# Designing a nanobody against a bacterial GTP-binding protein

The starting design is a 113-residue nanobody (VHH), and the model cannot place it on the target with confidence. The target is a bacterial GTP-binding protein, possibly just one domain of it. All structures and binding effects here are predictions, not laboratory measurements.

Target sequence: MFGESHDLLHEFPEHKERIHQLKMENHHFARLFTQYDELEHEIHRIQQGIETPSDETVENLKKQRLYLKDQLLAMINQH

Starting nanobody: DVQLQASGGGSVQAGGSLRLSCVASQNVFDGGTAGWYRQVPGSQRERVALIILDVTLYAGSVEGRFTISRDNAKNSIYLQMNNLKPEDSAVYYCRAMPDEAYWGQGTQVTVSS

In silico complex, binder last:
Amino acid sequence: MFGESHDLLHEFPEHKERIHQLKMENHHFARLFTQYDELEHEIHRIQQGIETPSDETVENLKKQRLYLKDQLLAMINQH
Amino acid sequence: DVQLQASGGGSVQAGGSLRLSCVASQNVFDGGTAGWYRQVPGSQRERVALIILDVTLYAGSVEGRFTISRDNAKNSIYLQMNNLKPEDSAVYYCRAMPDEAYWGQGTQVTVSS
């Protein structure tokens, strides 16, 4: 299945309204969300073979994606 | 309003070096995605180098020759370009993406054989 992504809106549709609210009201959240989205797009490009960085670089990108996801979910769940 | 000013372009012979600079009017590079892109007339803008958090990425055509760096104290990013080739001739644009994308106006690089 081509095109499936790990972005937060796709992965957690039940949080869609909360995410939109936080992006408008919290500049820190908006910045992290943008970084997550950029990181997801880059990992997708690597998985498609468009870019072929080292295995270490890919592992670092995936670790950073997980870190950002955890931070974003923690902020979403704070009410 | 965020303004990015790219500079450091010029004419150089093949094998030469240039260092591009991009200065932001605000702190937009710290904690954000930043990069350098280039465009030849009639083509789409091509990603050359990118910083995502602490990871740097390069287009295959420039890997080993170009180095992107960031100086948060000066609100700046740089592109060190070594062993330049005629194929590297283009207008180079810097980009910052703290929460939305900002672009510089570009700086021309011309590499003659």

Numbering is sequential along each chain rather than by an antibody scheme. Each round makes swaps in the working design, the best nanobody so far, and is judged against it.

## The CDR loops

Round 1 makes the swap V55->D in CDR2, and predicted affinity is lower. A negative charge replaces a small hydrophobic side chain, but neither version has a reliable pose, so no contact explains the drop.

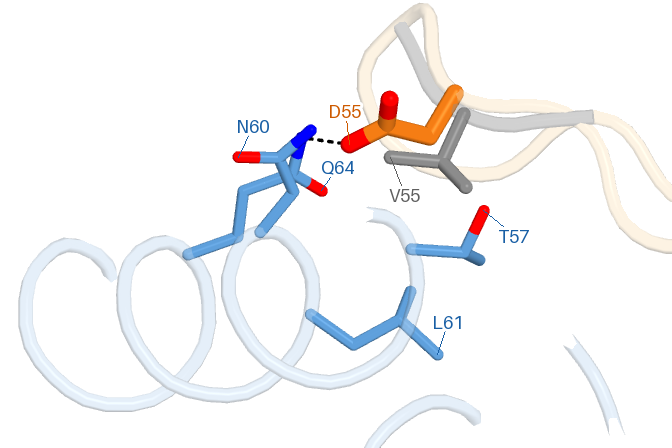
V55->D near target T57, N60, L61 and Q64, with the old side chain gray, the new one orange and target residues blue. The close-ups each come from a single predicted structure, whose polar contacts are dashed; a bond that most other predictions lack is treated as absent in the text.

Round 2 tries V55->R, which is computed to be unfavorable. The placement stays uncertain. Since charges of both signs do worse than valine, this position may prefer a nonpolar side chain.

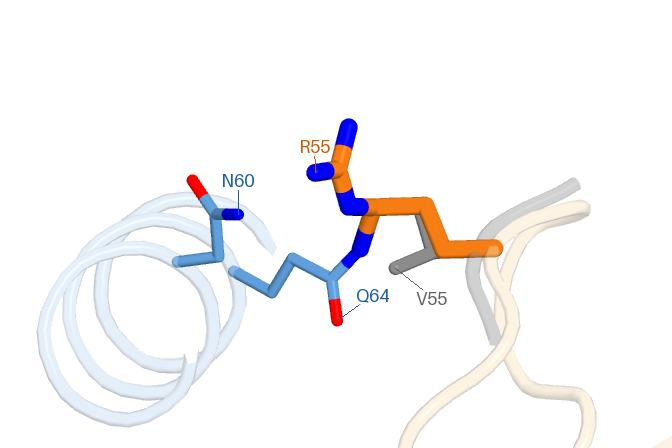
V55->R near target N60 and Q64, with the old binder laid onto the new pose.

With T33->G in CDR1, round 3 gives lower predicted affinity. Glycine removes the side chain and loosens the backbone, though without a dependable pose it is unclear whether either matters.

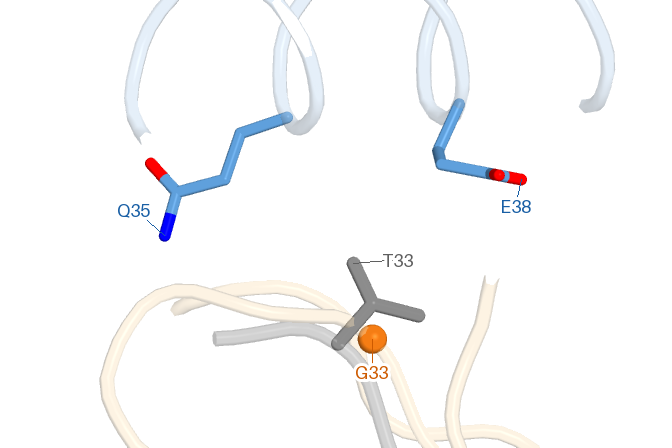
T33->G beside target Q35 and E38.

Round 4 combines L53->G/V55->I in CDR2 with P98->Y in CDR3. Predicted affinity is higher, and this becomes the working design. The nanobody now has a defined pose: its I55 rests against target N60 and L61, its Y98 lies against target R31, and its G53 makes no lasting contact. Isoleucine offers a leucine more nonpolar surface than valine does, and an aromatic ring suits arginine's long side chain. Both are plausible gains, but the three swaps cannot be credited separately.

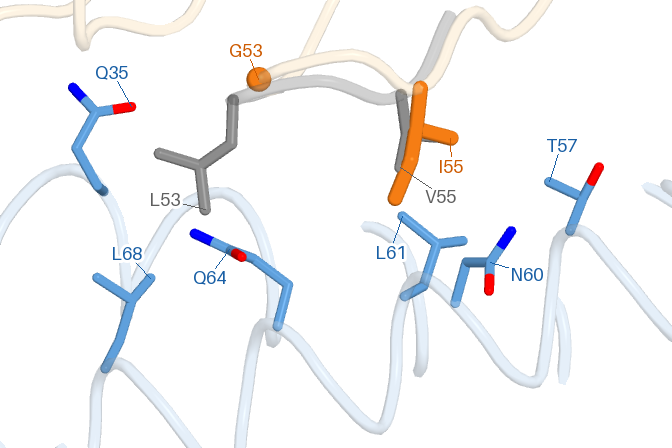
V55->I/L53->G with target Q35, T57, N60, L61, Q64 and L68.

Round 5, G31->S/L57->D/Y98->T, is computed to be strongly unfavorable. In the working design, CDR1's G31 makes a backbone hydrogen bond to target R31, Y98 leans on the same arginine, and CDR2's L57 touches target E42, P53 and L61. The variant has no convincing pose. Aspartate may be repelled by E42 and threonine cannot cover what a ring does, but any of the swaps could be responsible.

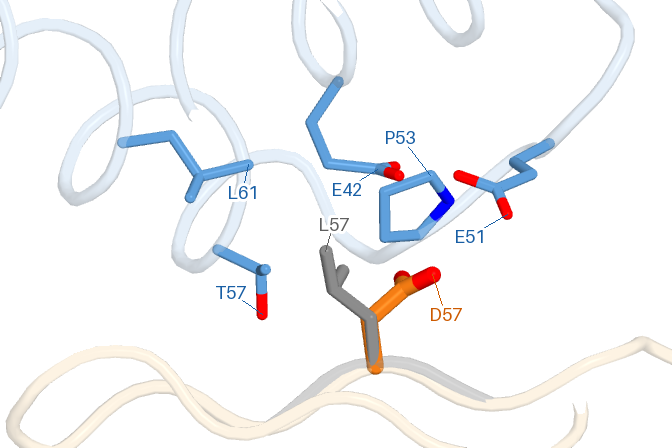
L57->D near target E42, E51, P53 and L61, with the variant laid onto the earlier design's pose.

## CDR1 and its neighbors at target Q35 and E38

In round 6, T33->K leaves predicted affinity lower. The binder's T33 hydrogen-bonds to target Q35 through both backbone and side chain, and it packs against E38. With lysine the pose becomes uncertain. A positive charge near a glutamate might seem attractive, but a long, flexible chain probably fits here less well than a compact one.

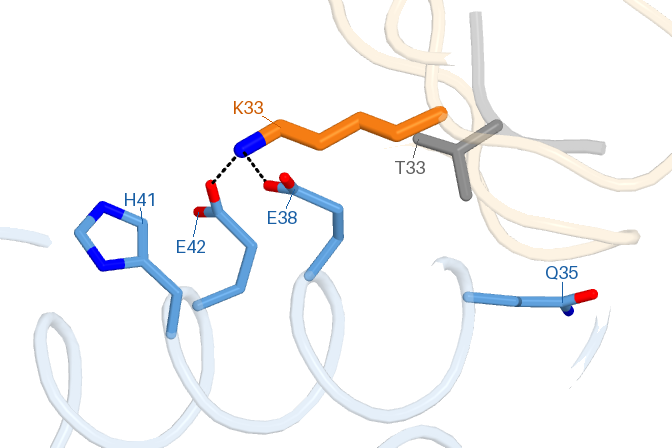
T33->K among target Q35, E38, H41 and E42.

Round 7 introduces T33->Q/I52->Y/M97->N, and predicted affinity is much lower. Besides T33's bonds, the swaps affect CDR2's I52, which touches target L39 and E42, and CDR3's M97, which touches target T34 and has a backbone hydrogen bond to Q35. No reliable pose remains. Adding polar groups at three packed positions may be costly, though their separate effects are unknown.

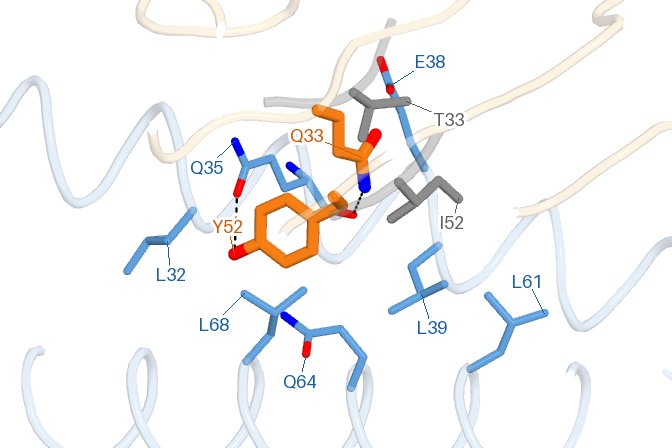
I52->Y/T33->Q with target Q35, E38, L39, L61 and Q64.

The swaps in round 8, G32->S/T33->V/I52->P, are computed to be unfavorable. The binder's G32 only grazes target Q35, so it has little direct contact to lose. Valine keeps threonine's shape without its hydroxyl, while proline constrains CDR2 and offers less side chain to target L39. The model cannot settle on a pose, and the cause stays open.

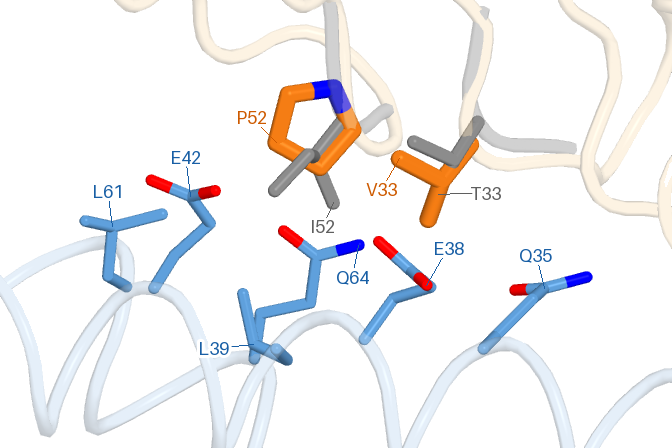
T33->V/I52->P near target Q35, E38, L39 and E42.

Round 9 brings T33->I/I52->F/M97->A. The combination is computed to be favorable and is carried forward. The binder's I33 packs against target Q35 and E38 without threonine's hydrogen bonds, while its G31 gains a backbone bond to Q35. F52 keeps the contact with target L39 and trades E42 for Q64. A97 sits against target E38, giving up methionine's contacts with T34 and Q35. The smaller residue may let CDR3 settle closer, but that is not tested alone. The round does show that T33's hydrogen bonds are not essential to a pose.

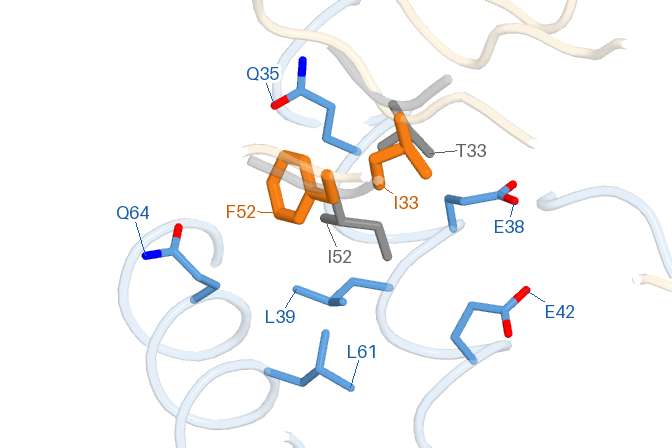
T33->I/I52->F beside target Q35, E38, L39, E42 and Q64.

## CDR2 and CDR3 along the target's helices

Predicted affinity is far lower in round 10, with the single swap L57->R. The binder's leucine lies against target P53 and L61, and arginine leaves the complex without a trustworthy pose. Target E42 and E51 are nearby, yet this spot appears to favor compact nonpolar packing over a complementary charge.

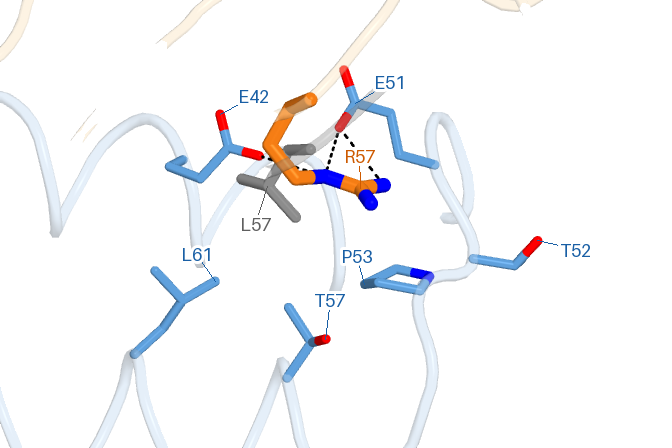
L57->R near target E42, E51, P53 and L61.

Round 11 pairs I33->T with D99->N in CDR3, giving higher predicted affinity and a new working design. The binder's T33 recovers both hydrogen bonds to target Q35 and still touches E38. N99 keeps aspartate's backbone bond to target T34 but loses its contact with R31. Elsewhere, the binder's A97 and Y98 gain backbone bonds to target Q35 and T34 respectively, and F52 reaches Q35, while G31 loses its bond to Q35. The richer hydrogen bonding may explain the gain, as may removing a negative charge near an acidic surface. Neither swap is isolated.

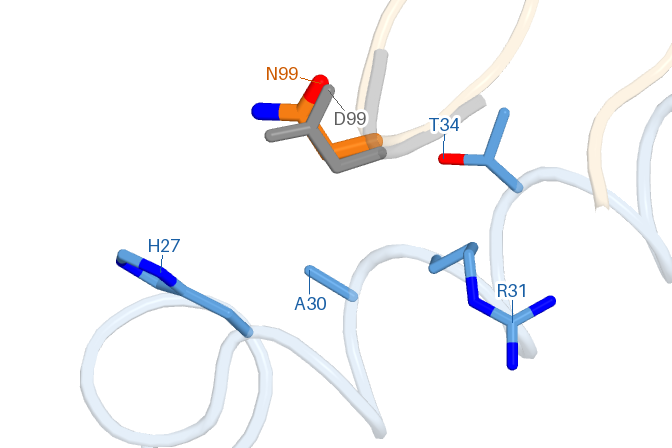
D99->N beside target H27, A30, R31 and T34.

Round 12 tests F52->I/Y98->G/N99->D, which is computed to be highly unfavorable. Beforehand, the binder's F52 touches target Q35, L39 and Q64, its Y98 covers R31 and forms backbone bonds to T34 and Q35, and its N99 also bonds to T34. Afterward the placement is unreliable. I52 and D99 have both appeared in well-placed designs, so suspicion falls on glycine, which removes the ring and makes CDR3 more flexible.

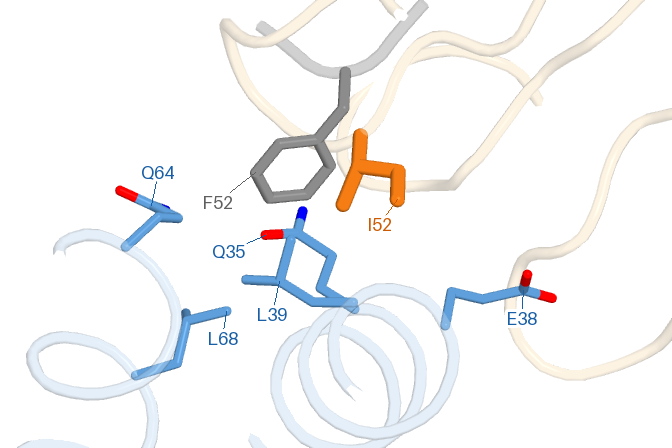
F52->I with target Q35, E38, L39, Q64 and L68.

For round 13 the swaps are A97->R/N99->L, and predicted affinity is much lower. The binder's A97 sits against target E38 with a backbone bond to Q35, and its N99 has one to T34. The variant loses that defined pose. Backbone bonds need no particular side chain, but they do need a close approach, which a bulky arginine may block. Leucine could also contribute.

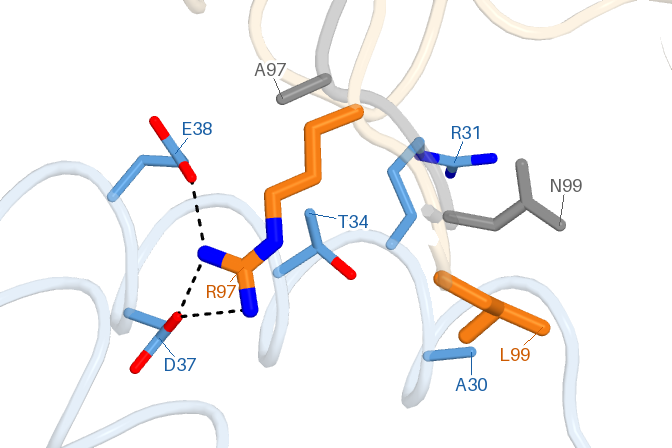
A97->R/N99->L near target A30, R31, T34, D37 and E38.

I55->Y/Y98->L, in round 14, is computed to be very unfavorable. The swaps alter the binder's contacts with target N60 and L61 on one side and R31 on the other, and no clear pose survives. Tyrosine may be too large for isoleucine's place, or leucine may be a poor substitute for a flat ring against arginine.

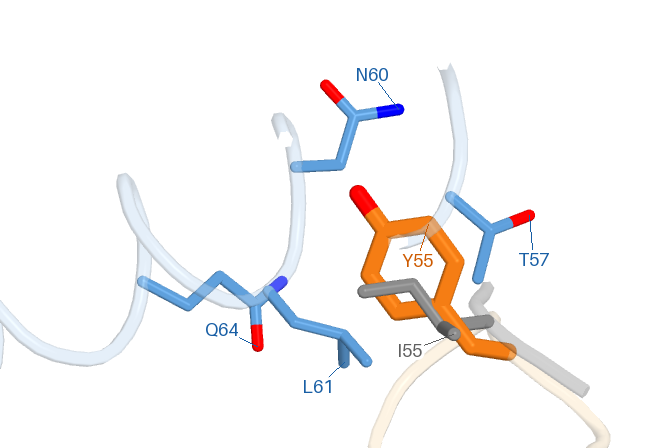
I55->Y beside target T57, N60, L61 and Q64.

Round 15 applies L57->M/A97->L/Y98->K, and predicted affinity is again far lower. The binder's L57 had been touching target E42 and P53, its A97 E38, and its Y98 R31. The variant cannot be placed reliably. Lysine would bring a positive charge toward R31, and leucine may crowd alanine's spot, so little can be concluded about the milder methionine swap.

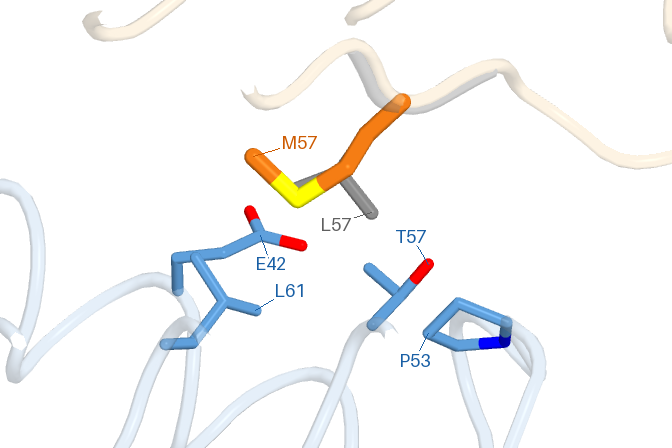
L57->M near target E42, P53, T57 and L61, with the variant laid onto the earlier design's pose.

Round 16 makes F52->I alone. Predicted affinity is higher, and the swap is kept. The binder's I52 holds on to target L39 and touches E38 in place of Q35 and Q64. Its neighbor L50 gains contact with target E42, while L57 leaves P53. The smaller side chain may let CDR2 sit more snugly along the helix. Because this swap helps by itself, the loss in round 12 most likely comes from the CDR3 swaps.

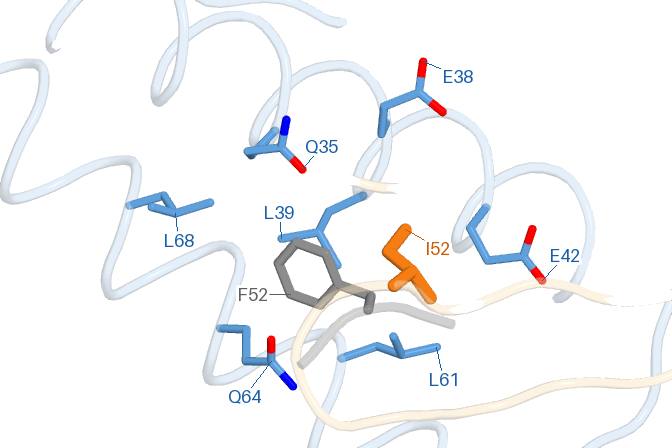
F52->I among target Q35, E38, L39, E42, L61 and Q64.

## The whole interface

The round 16 design is the best overall, with predicted affinity much higher than at the start, although its modelled interface is only moderately confident. Its net changes are L53->G/V55->I/M97->A/P98->Y/D99->N.

Final nanobody: DVQLQASGGGSVQAGGSLRLSCVASQNVFDGGTAGWYRQVPGSQRERVALIIGDITLYAGSVEGRFTISRDNAKNSIYLQMNNLKPEDSAVYYCRAAYNEAYWGQGTQVTVSS

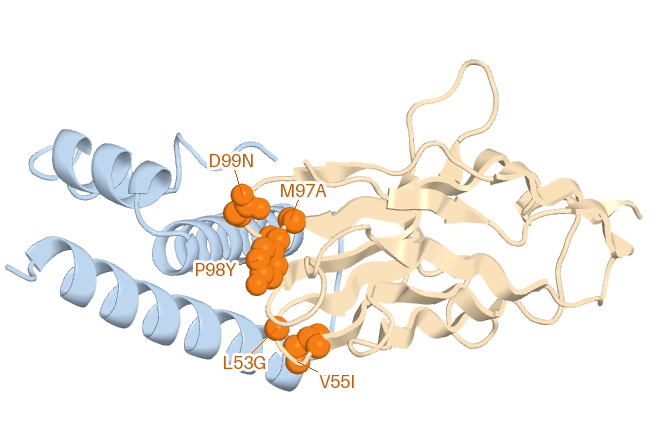
The final complex, with the target pale blue, the binder pale orange and side chains that differ from the start as orange spheres.

The predictions favor a binder that lies close along the target helix from A30 to E42. In CDR1, that means T33 hydrogen-bonding to target Q35, with G31 making a backbone bond to target R31. In CDR3, they favor a small residue at 97 against target E38, tyrosine at 98 against R31, and asparagine at 99 by A30, together forming backbone bonds to T34 and Q35. These CDR3 preferences come from combined swaps and are less certain individually.

CDR2 does best with branched aliphatic side chains: I52 on target E38 and L39, I55 on L61, and L50 and L57 on E42. Two binder arginines, never varied, supply salt bridges. R95 pairs with target E38, and framework R47 pairs with E42 and E51, despite lying near the like-charged target R45.

The predictions argue against charges at binder positions 33, 55 and 57, even where a target glutamate is close. More tentatively, they disfavor bulk at 97 and loss of the ring at 98, since every variant with either change fares much worse than its working design.